Interviewer: The target is a lipocalin-like domain-containing protein from Flavobacteriaceae: MKTRNFLYVLALSFGLFAATSCSNDDNDGETIVPIQGKYSLSKTGTIVNGQEVLIDAAENQSGCSKDYLELKLSNVAIIGDYGAGCTLTEATGTYVRSHNDLTITINNASTTSDIMNLTNKELKLKDKTTGEITVYTR

The starting binder is a nanobody: ELQLVESGGGLVQAGGSLTVSCAASGRSISKDTLGWSRQAPGKERELVAVIFRPGFTNYADTVKGRFTISRDNAKNTLYLQMNSLKPEDTAMYYCAARGRPNFPPSYWGQGTQVTVSG

The two are predicted to dock like this:
Amino acid sequence: MKTRNFLYVLALSFGLFAATSCSNDDNDGETIVPIQGKYSLSKTGTIVNGQEVLIDAAENQSGCSKDYLELKLSNVAIIGDYGAGCTLTEATGTYVRSHNDLTITINNASTTSDIMNLTNKELKLKDKTTGEITVYTR
Amino acid sequence: ELQLVESGGGLVQAGGSLTVSCAASGRSISKDTLGWSRQAPGKERELVAVIFRPGFTNYADTVKGRFTISRDNAKNTLYLQMNSLKPEDTAMYYCAARGRPNFPPSYWGQGTQVTVSG
């Protein structure tokens, strides 16, 4: 009952809430999910005529582990790429989150994305420059 | 390692057309997100056009309807067809490739100059 009511109240909230008000833990500060974690690359796409069009990420080599994005507590970002023969290459940089923006910096080059969705199981980003949507799972 | 070389820049009259090319070597670019960016003197580099898999495109508002990005996988080459050119399109044009989402572009060409007079 609570979860169904919570979901309906979330859907109806134009200034009613933070769905996050259903949190029960006393000291998590906010009801948002922490962005830190190791995420597998799942889908990519973009918006076409106002609708998301998502496909399985072609960057993932068939028969290999999925490429990944790891966001550490130390503001370190690690990007893992499984290439030919399932050989792993990692790139290390930093990240900064500001509200719903995530900026990743590697070798003095940066990319900034909107955080479209962040749950315990999903990080969904939209590149502010290209409009590319990326879905990560954990 | 992937290398990108732009060509086809030059001087063109306002209202004219020009195609710039970006030849890739070292590996196939068929899976990359590819883009054209430009930088005018005293301005920041700006994205002009991008092509994603499987062939989706996006354009800056300032060039929509005038510029067309395309890719020829058999030639491993990215193109930008520029029509109805304006003096404001004068810039160094760079191609870039990104093999990984949410990763800054890892590969850039050295650029080709486009100058629109009139």
């Amino acid at each position: 009952m609570k979860t169904r009511n919570f979901l309906y109240v979330l859907a109806l909230s134009f200034g009613l809430f933070a769905a996050t008000s259903c949190s029960n833990d006393d000291n998590d500060g906010e009801t948002i999910v922490p962005i830190q974690g190791k995420y597998s690359l799942s889908k990519t796409g973009t918006i076409v005529n106002g609708q998301e069009v998502l496909i399985d990420a072609a960057e993932n080599q068939s028969g290999c582990s999925k490429d990944y994005l790891e966001l550490k507590l130390s503001n370190v970002a690690i990007i893992g790429d499984y290439g030919a023969g399932c050989t792993l290459t990692e790139a290390t940089g930093t990240y900064v989150r500001s509200h719903n923006d995530l900026t990743i910096t590697i070798n003095n080059a940066s990319t900034t994305s909107d955080i479209m969705n962040l749950t315990n199981k999903e990080l969904k980003l939209k590149d502010k420059t290209t409009g590319e949507i990326t879905v990560y799972t954990r | 390692e992937l290398q990108l070389v732009e060509s086809g820049g030059g001087l063109v009259q306002a209202g004219g057309s020009l195609t710039v090319s970006c030849a890739a070597s070292g590996r196939s670019i068929s899976k990359d997100t590819l883009g054209w960016s430009r930088q005018a003197p005293g301005k920041e580099r700006e994205l002009v056009a991008v092509i994603f898999r499987p062939g989706f495109t996006n354009y800056a508002d300032t060039v929509k309807g005038r510029f067309t990005i395309s890719r020829d996988n058999a030639k491993n080459t990215l193109y930008l067809q520029m029509n109805s050119l304006k003096p404001e399109d004068t810039a160094m044009y760079y191609c870039a490739a990104r093999g990984r989402p949410n990763f800054p572009p890892s590969y850039w060409g050295q650029g080709t100059q486009v100058t629109v007079s009139g």

Where do they meet?

Designer: Mostly on the target's strands. With each chain numbered sequentially, not by an antibody scheme, the binder's CDR2 lies against target T46, V48, V53 and T130. Its CDR3 reaches hydrophobic I79 and I106, polar T134 and Y136, and acidic D127 and E132. All structures and outcomes here are computed, with no experimental backing.

Interviewer: In what direction, if any, would N102->G move binding?

Designer: Downward, by prediction. This CDR3 asparagine hydrogen-bonds to target S113, T134 and Y136. Glycine has no side chain to do that, and the mutant has no reliably modelled pose. The start remains the current lead.

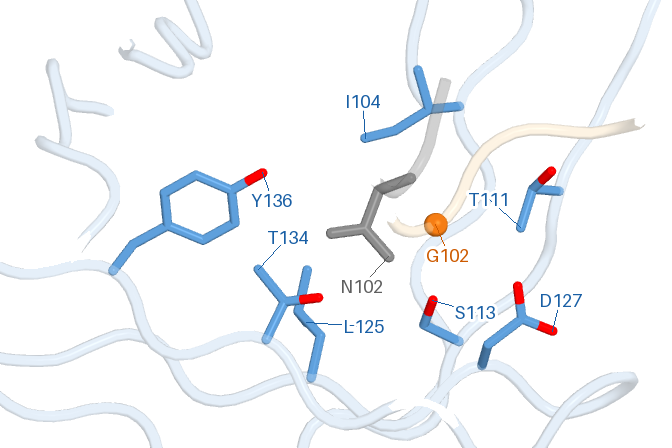
N102->G near target S113, T134 and Y136, with old side chains gray, new ones orange and target residues blue. These views use one predicted model apiece and draw its polar contacts as dashes; a bond that most other predictions lack is treated as absent in the text.

Interviewer: What happens to affinity with F56->L and R100->Y?

Designer: Predicted affinity falls. In CDR2, F56 rests on target T46, V48 and V53, while R100 in CDR3 touches I79 and hydrogen-bonds to the backbone of Y68 and G80. The mutant's placement is uncertain, and neither mutation can be blamed separately.

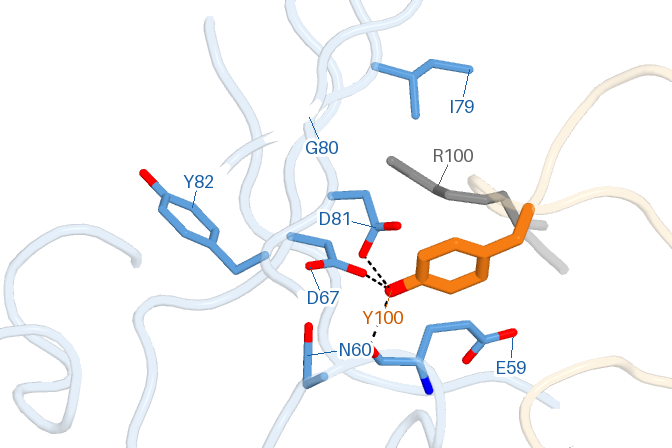
R100->Y near target I79, G80 and D81.

Interviewer: Is S106->Q worth making?

Designer: Probably, yes. A gain in binding is predicted, and this becomes the current lead. Neither side chain at this CDR3 position touches the target consistently, so the contacts don't explain the gain.

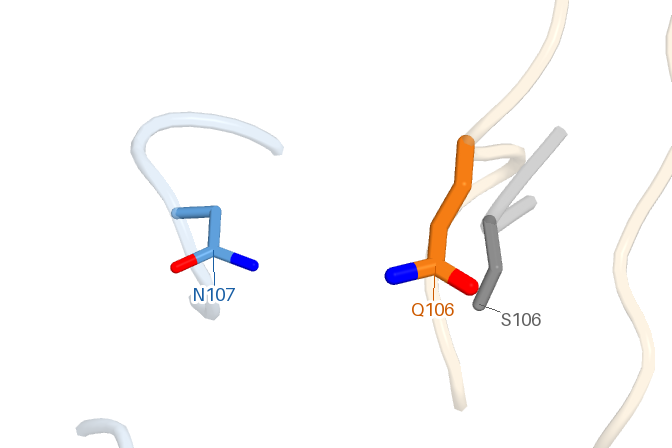
S106->Q near target N107.

Interviewer: Which way would F52->L with F103->S move binding?

Designer: Sharply upward in the prediction, so both carry forward. In CDR2, F52 lies against target T46 and E132, and leucine keeps the E132 contact. In CDR3, F103 packs against I79, A91 and I106, whereas serine only grazes that area. Two bulky rings may have hindered the loops from settling, but I can't divide the credit.

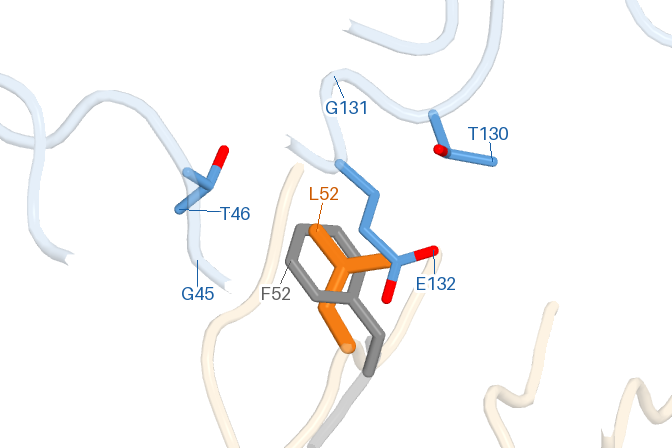
F52->L near target T46, T130 and E132.

Interviewer: What does K31->R do to affinity?

Designer: Predicted affinity holds steady, so the current lead stays. This CDR1 lysine has no lasting target contact, and arginine, with the same charge, merely brushes A58, E59 and Q61.

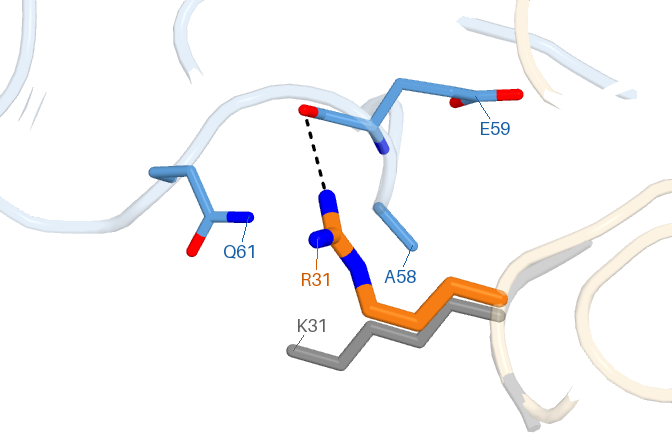
K31->R near target A58, E59 and Q61.

Interviewer: I'm thinking about L52->Y. Worth it?

Designer: Probably not; binding is predicted to fall. Tyrosine keeps leucine's contact with target E132, adds packing on T46 and T130, and hydrogen-bonds to T46 and the T130 backbone. Those additions don't explain a loss, though an aromatic ring may be costly to fit here.

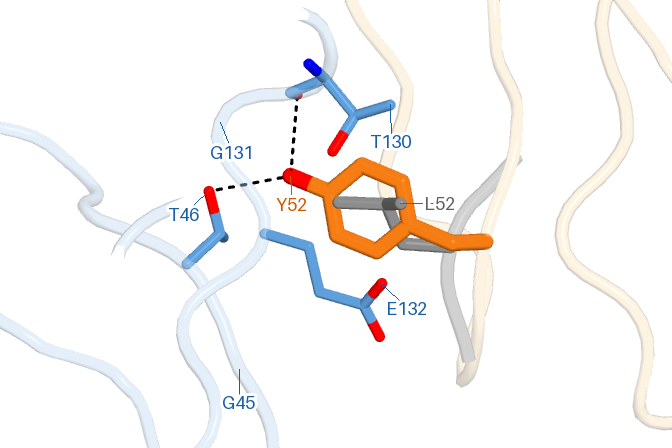
L52->Y near target T46, T130 and E132.

Interviewer: Where would K31->R with P54->G take binding?

Designer: It is predicted to stay put, and neither is kept. Arginine again skims the target loop from A58 to Q61. In CDR2, P54 rests on target I55, which glycine hardly reaches, so that contact seems dispensable in this pairing.

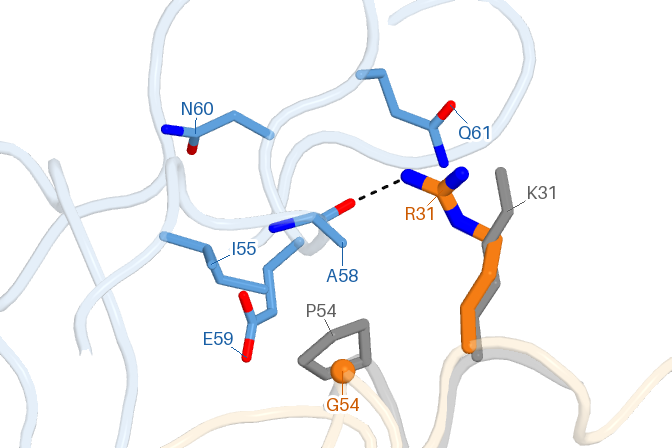
K31->R and P54->G near target I55, A58, E59 and Q61.

Interviewer: What happens to affinity with R98->S and N102->S?

Designer: Predicted affinity falls steeply. R98 in CDR3 forms salt bridges with target D127 and E132, and serine loses both. S102 still hydrogen-bonds to target Y136 but no longer to T134. Either loss could matter, since short, neutral serine offers neither arginine's charge nor asparagine's reach.

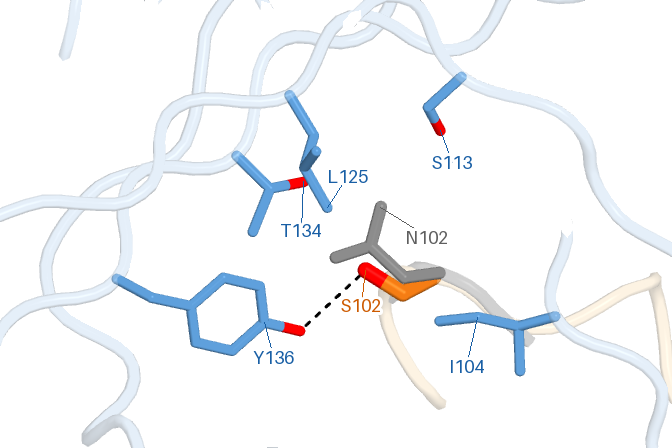
N102->S near target T134 and Y136.

Interviewer: Would T33->Y with P104->L be worthwhile?

Designer: Probably not; a large loss of binding is predicted. T33 in CDR1 only grazes target E132, while P104 in CDR3 sits against I106, A109 and S110. Both replacements are larger and might crowd the interface, but there is no dependable pose to check that against.

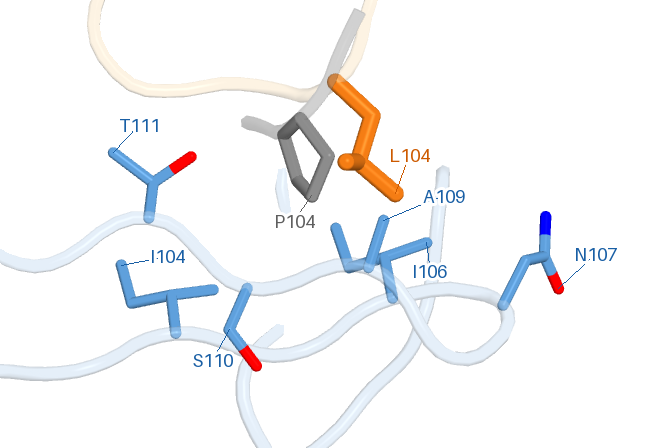
P104->L near target I106, A109 and S110.

Interviewer: In what direction would P101->A with N102->L move binding?

Designer: Far downward, as modelled. P101 in CDR3 packs against target L41, E59 and T134, while alanine makes only glancing contacts. L102 reaches target L69, I104, L125 and Y136, and its backbone bonds to T111, but its side chain cannot hydrogen-bond. The new packing apparently fails to repay the combined losses.

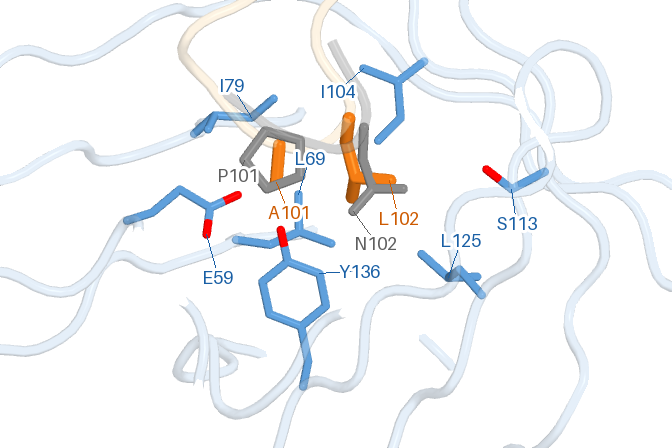
N102->L and P101->A near target E59, I104, L125 and Y136.

Interviewer: How does affinity respond to S103->L?

Designer: Predicted affinity drops sharply. Serine lightly touches target I79, I106 and T111. Leucine packs against both isoleucines and gains a backbone hydrogen bond to T111, yet binder N102 loses its bond to T134, and R100 its packing on D81. Settling a hydrophobic group into this patch may pull its neighbours out of position.

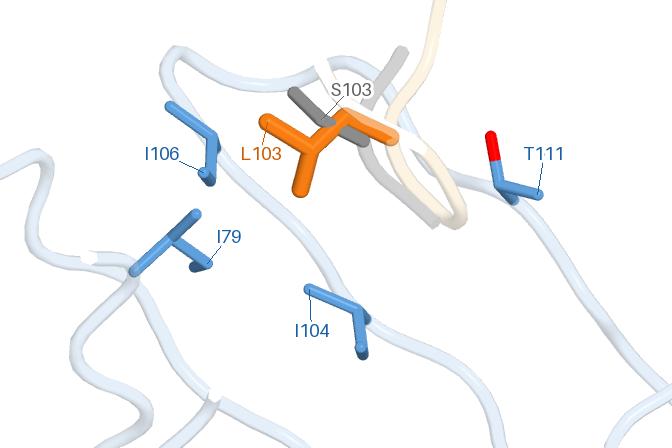
S103->L near target I79, I106 and T111.

Interviewer: What about R53->N with G99->R? Worth it?

Designer: Probably, yes. Binding is predicted to improve, and both join the current lead. In CDR2, R53 has a salt bridge to target E59; asparagine hydrogen-bonds to it instead and rests on A58. In CDR3, G99 brushes E59, and arginine brushes both E59 and D81. A positive charge may suit those acids, but neither mutation is isolated.

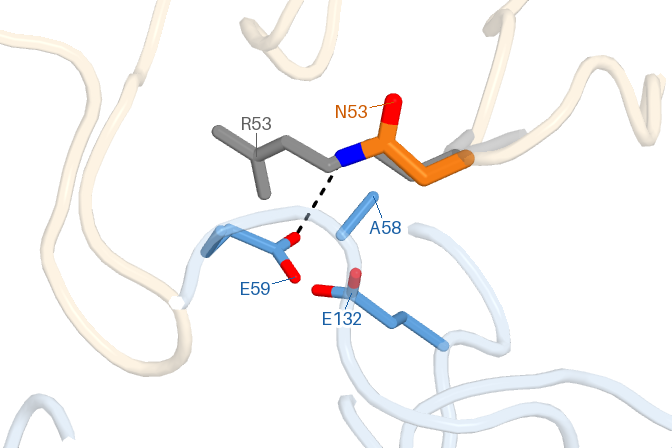
R53->N near target A58 and E59.

Interviewer: Which way does binding go with R100->A and N102->Y?

Designer: Steeply downward, by prediction. R100 lies along target I79, D81 and A91 and hydrogen-bonds to T89, whereas alanine scarcely reaches I79. Y102 makes extensive contacts, including bonds to the target backbone at L125, E132 and T134, but loses the bond to Y136. The missing arginine, the bulky ring or both could be responsible.

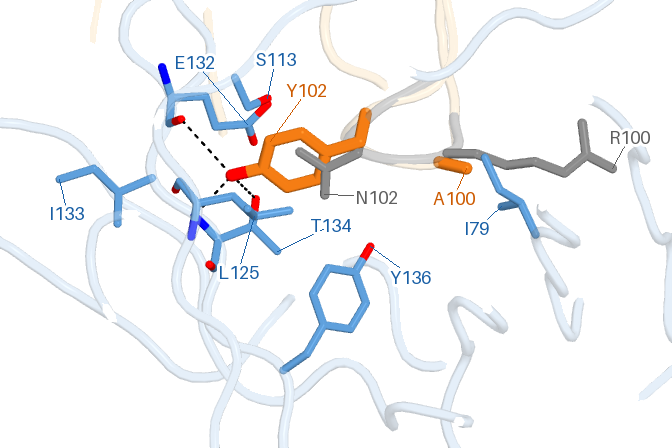
N102->Y and R100->A near target I79, L125, T134 and Y136.

Interviewer: What happens to affinity when K31->Q and N102->D are introduced?

Designer: Computed affinity falls a long way. In the current lead K31 hydrogen-bonds to target Q61, and glutamine does too. Aspartate likewise keeps the bonds to T134 and Y136, although contacts shift at binder N53, N58 and R100. One inference is that a negative charge is costly to bury beside target L125, even with hydrogen bonds intact.

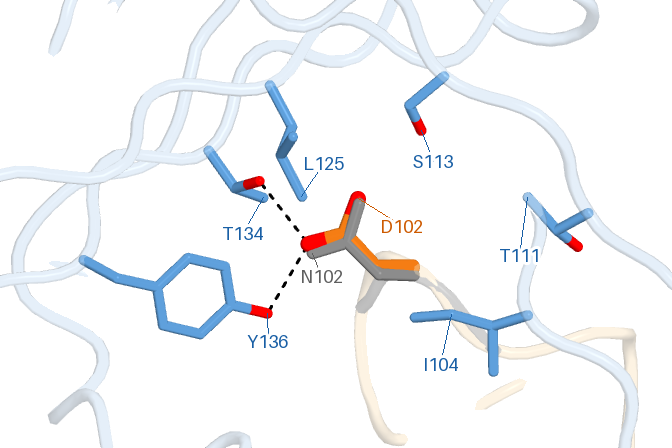
N102->D near target L125, T134 and Y136.

Interviewer: Is K31->F with P104->G worth making?

Designer: Probably not; weaker binding is expected. Phenylalanine loses the bond to target Q61, and glycine gives up proline's packing on I106, A109 and S110. Binder R98 also loses its salt bridge to D127, and R100 its bond to T89, which would fit a looser CDR3.

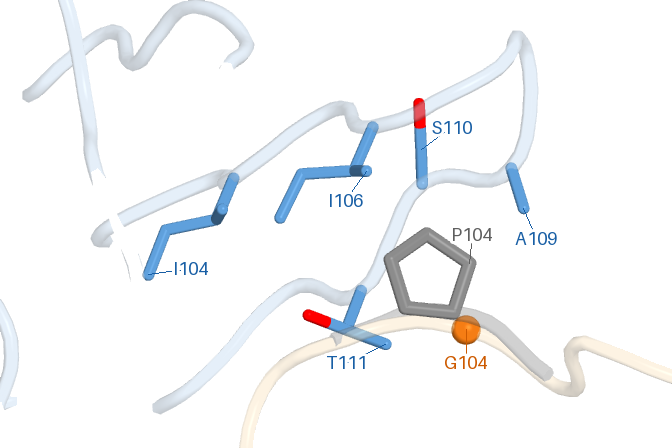
P104->G near target I106, A109 and S110.

Interviewer: Where would V50->Y with P104->S move binding?

Designer: Far downward in the prediction. V50 in CDR2 rests on target T130, and tyrosine adds hydrogen bonds to T46 and the backbone of T130 and E132. Serine only skims the area proline packed against. Meanwhile binder N53 and N58 lose their bonds to E59 and T130, respectively, so the new contacts come with the loss of established ones.

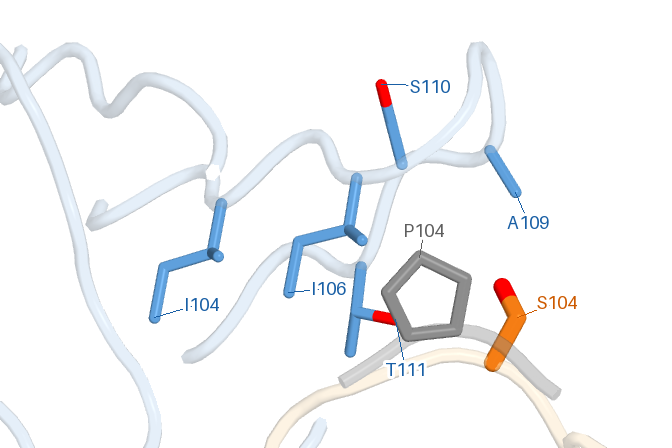
P104->S near target A109, S110 and T111.

Interviewer: What do F56->Y and S103->R do to affinity?

Designer: Predicted affinity holds steady, and the current lead stays. Tyrosine covers target T46, V48 and V53 as phenylalanine does. Arginine packs against I79 and I106, which serine only grazes. Unless the two mutations offset each other, size alone doesn't rule out a side chain at 103.

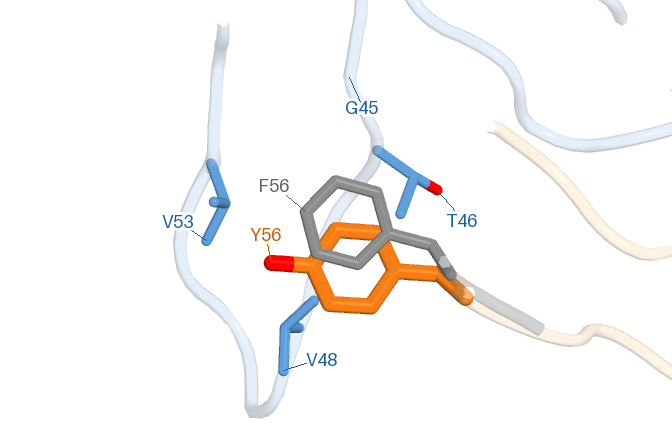
F56->Y near target T46, V48 and V53.

Interviewer: Would N53->S with N102->G be worth it?

Designer: Probably not; binding is predicted to fall sharply. Serine keeps the bond to target E59 but loses the packing on A58, and glycine forfeits the bonds to T134 and Y136. N102->G alone also hurts the starting design, so it likely contributes here.

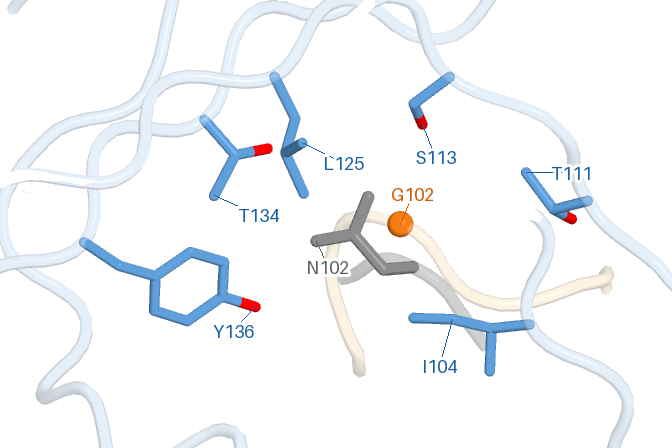
N102->G near target T134 and Y136.

Interviewer: Which design comes out best overall?

Designer: The one carrying F52->L, R53->N, G99->R, F103->S and S106->Q. Its interface is confidently modelled, and its predicted binding is far better than the start's. Its sequence is: ELQLVESGGGLVQAGGSLTVSCAASGRSISKDTLGWSRQAPGKERELVAVILNPGFTNYADTVKGRFTISRDNAKNTLYLQMNSLKPEDTAMYYCAARRRPNSPPQYWGQGTQVTVSG

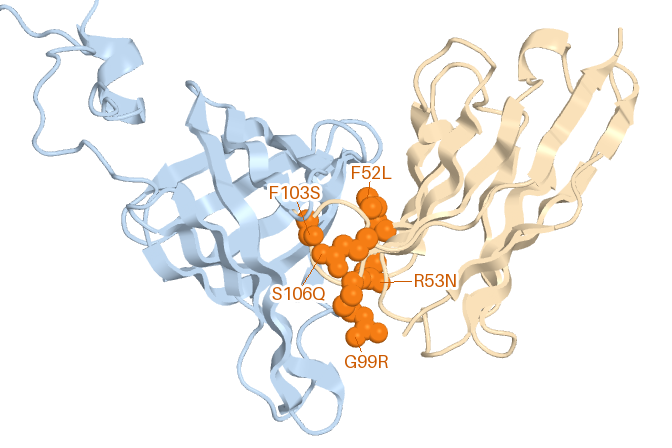
The whole final complex, with the target pale blue, the binder pale orange and side chains that differ from the start as orange spheres.

Interviewer: So what does this target want from a binder?

Designer: In CDR3, the predictions favor asparagine at 102, a compact, neutral amide bonding to target T134 and Y136. Every mutant replacing it fares worse. Around it they favor R98 against acidic D127 and E132, R100 along I79, D81 and T89, and packed prolines at 101 and 104, though that evidence comes from paired mutations.

In CDR2, they favor modest hydrophobic side chains at 50 and 52, by target T130 and E132, and an aromatic ring at 56 over T46, V48 and V53. The best design also has N53 bonding to target E59, and N58 to T46 and the T130 backbone.

They argue against tyrosine at 52 and leucine at 103, where polar serine, and possibly arginine, do better. Both of those unfavorable mutations add contacts while lowering predicted binding, so judge a new contact by how the whole interface fares with it.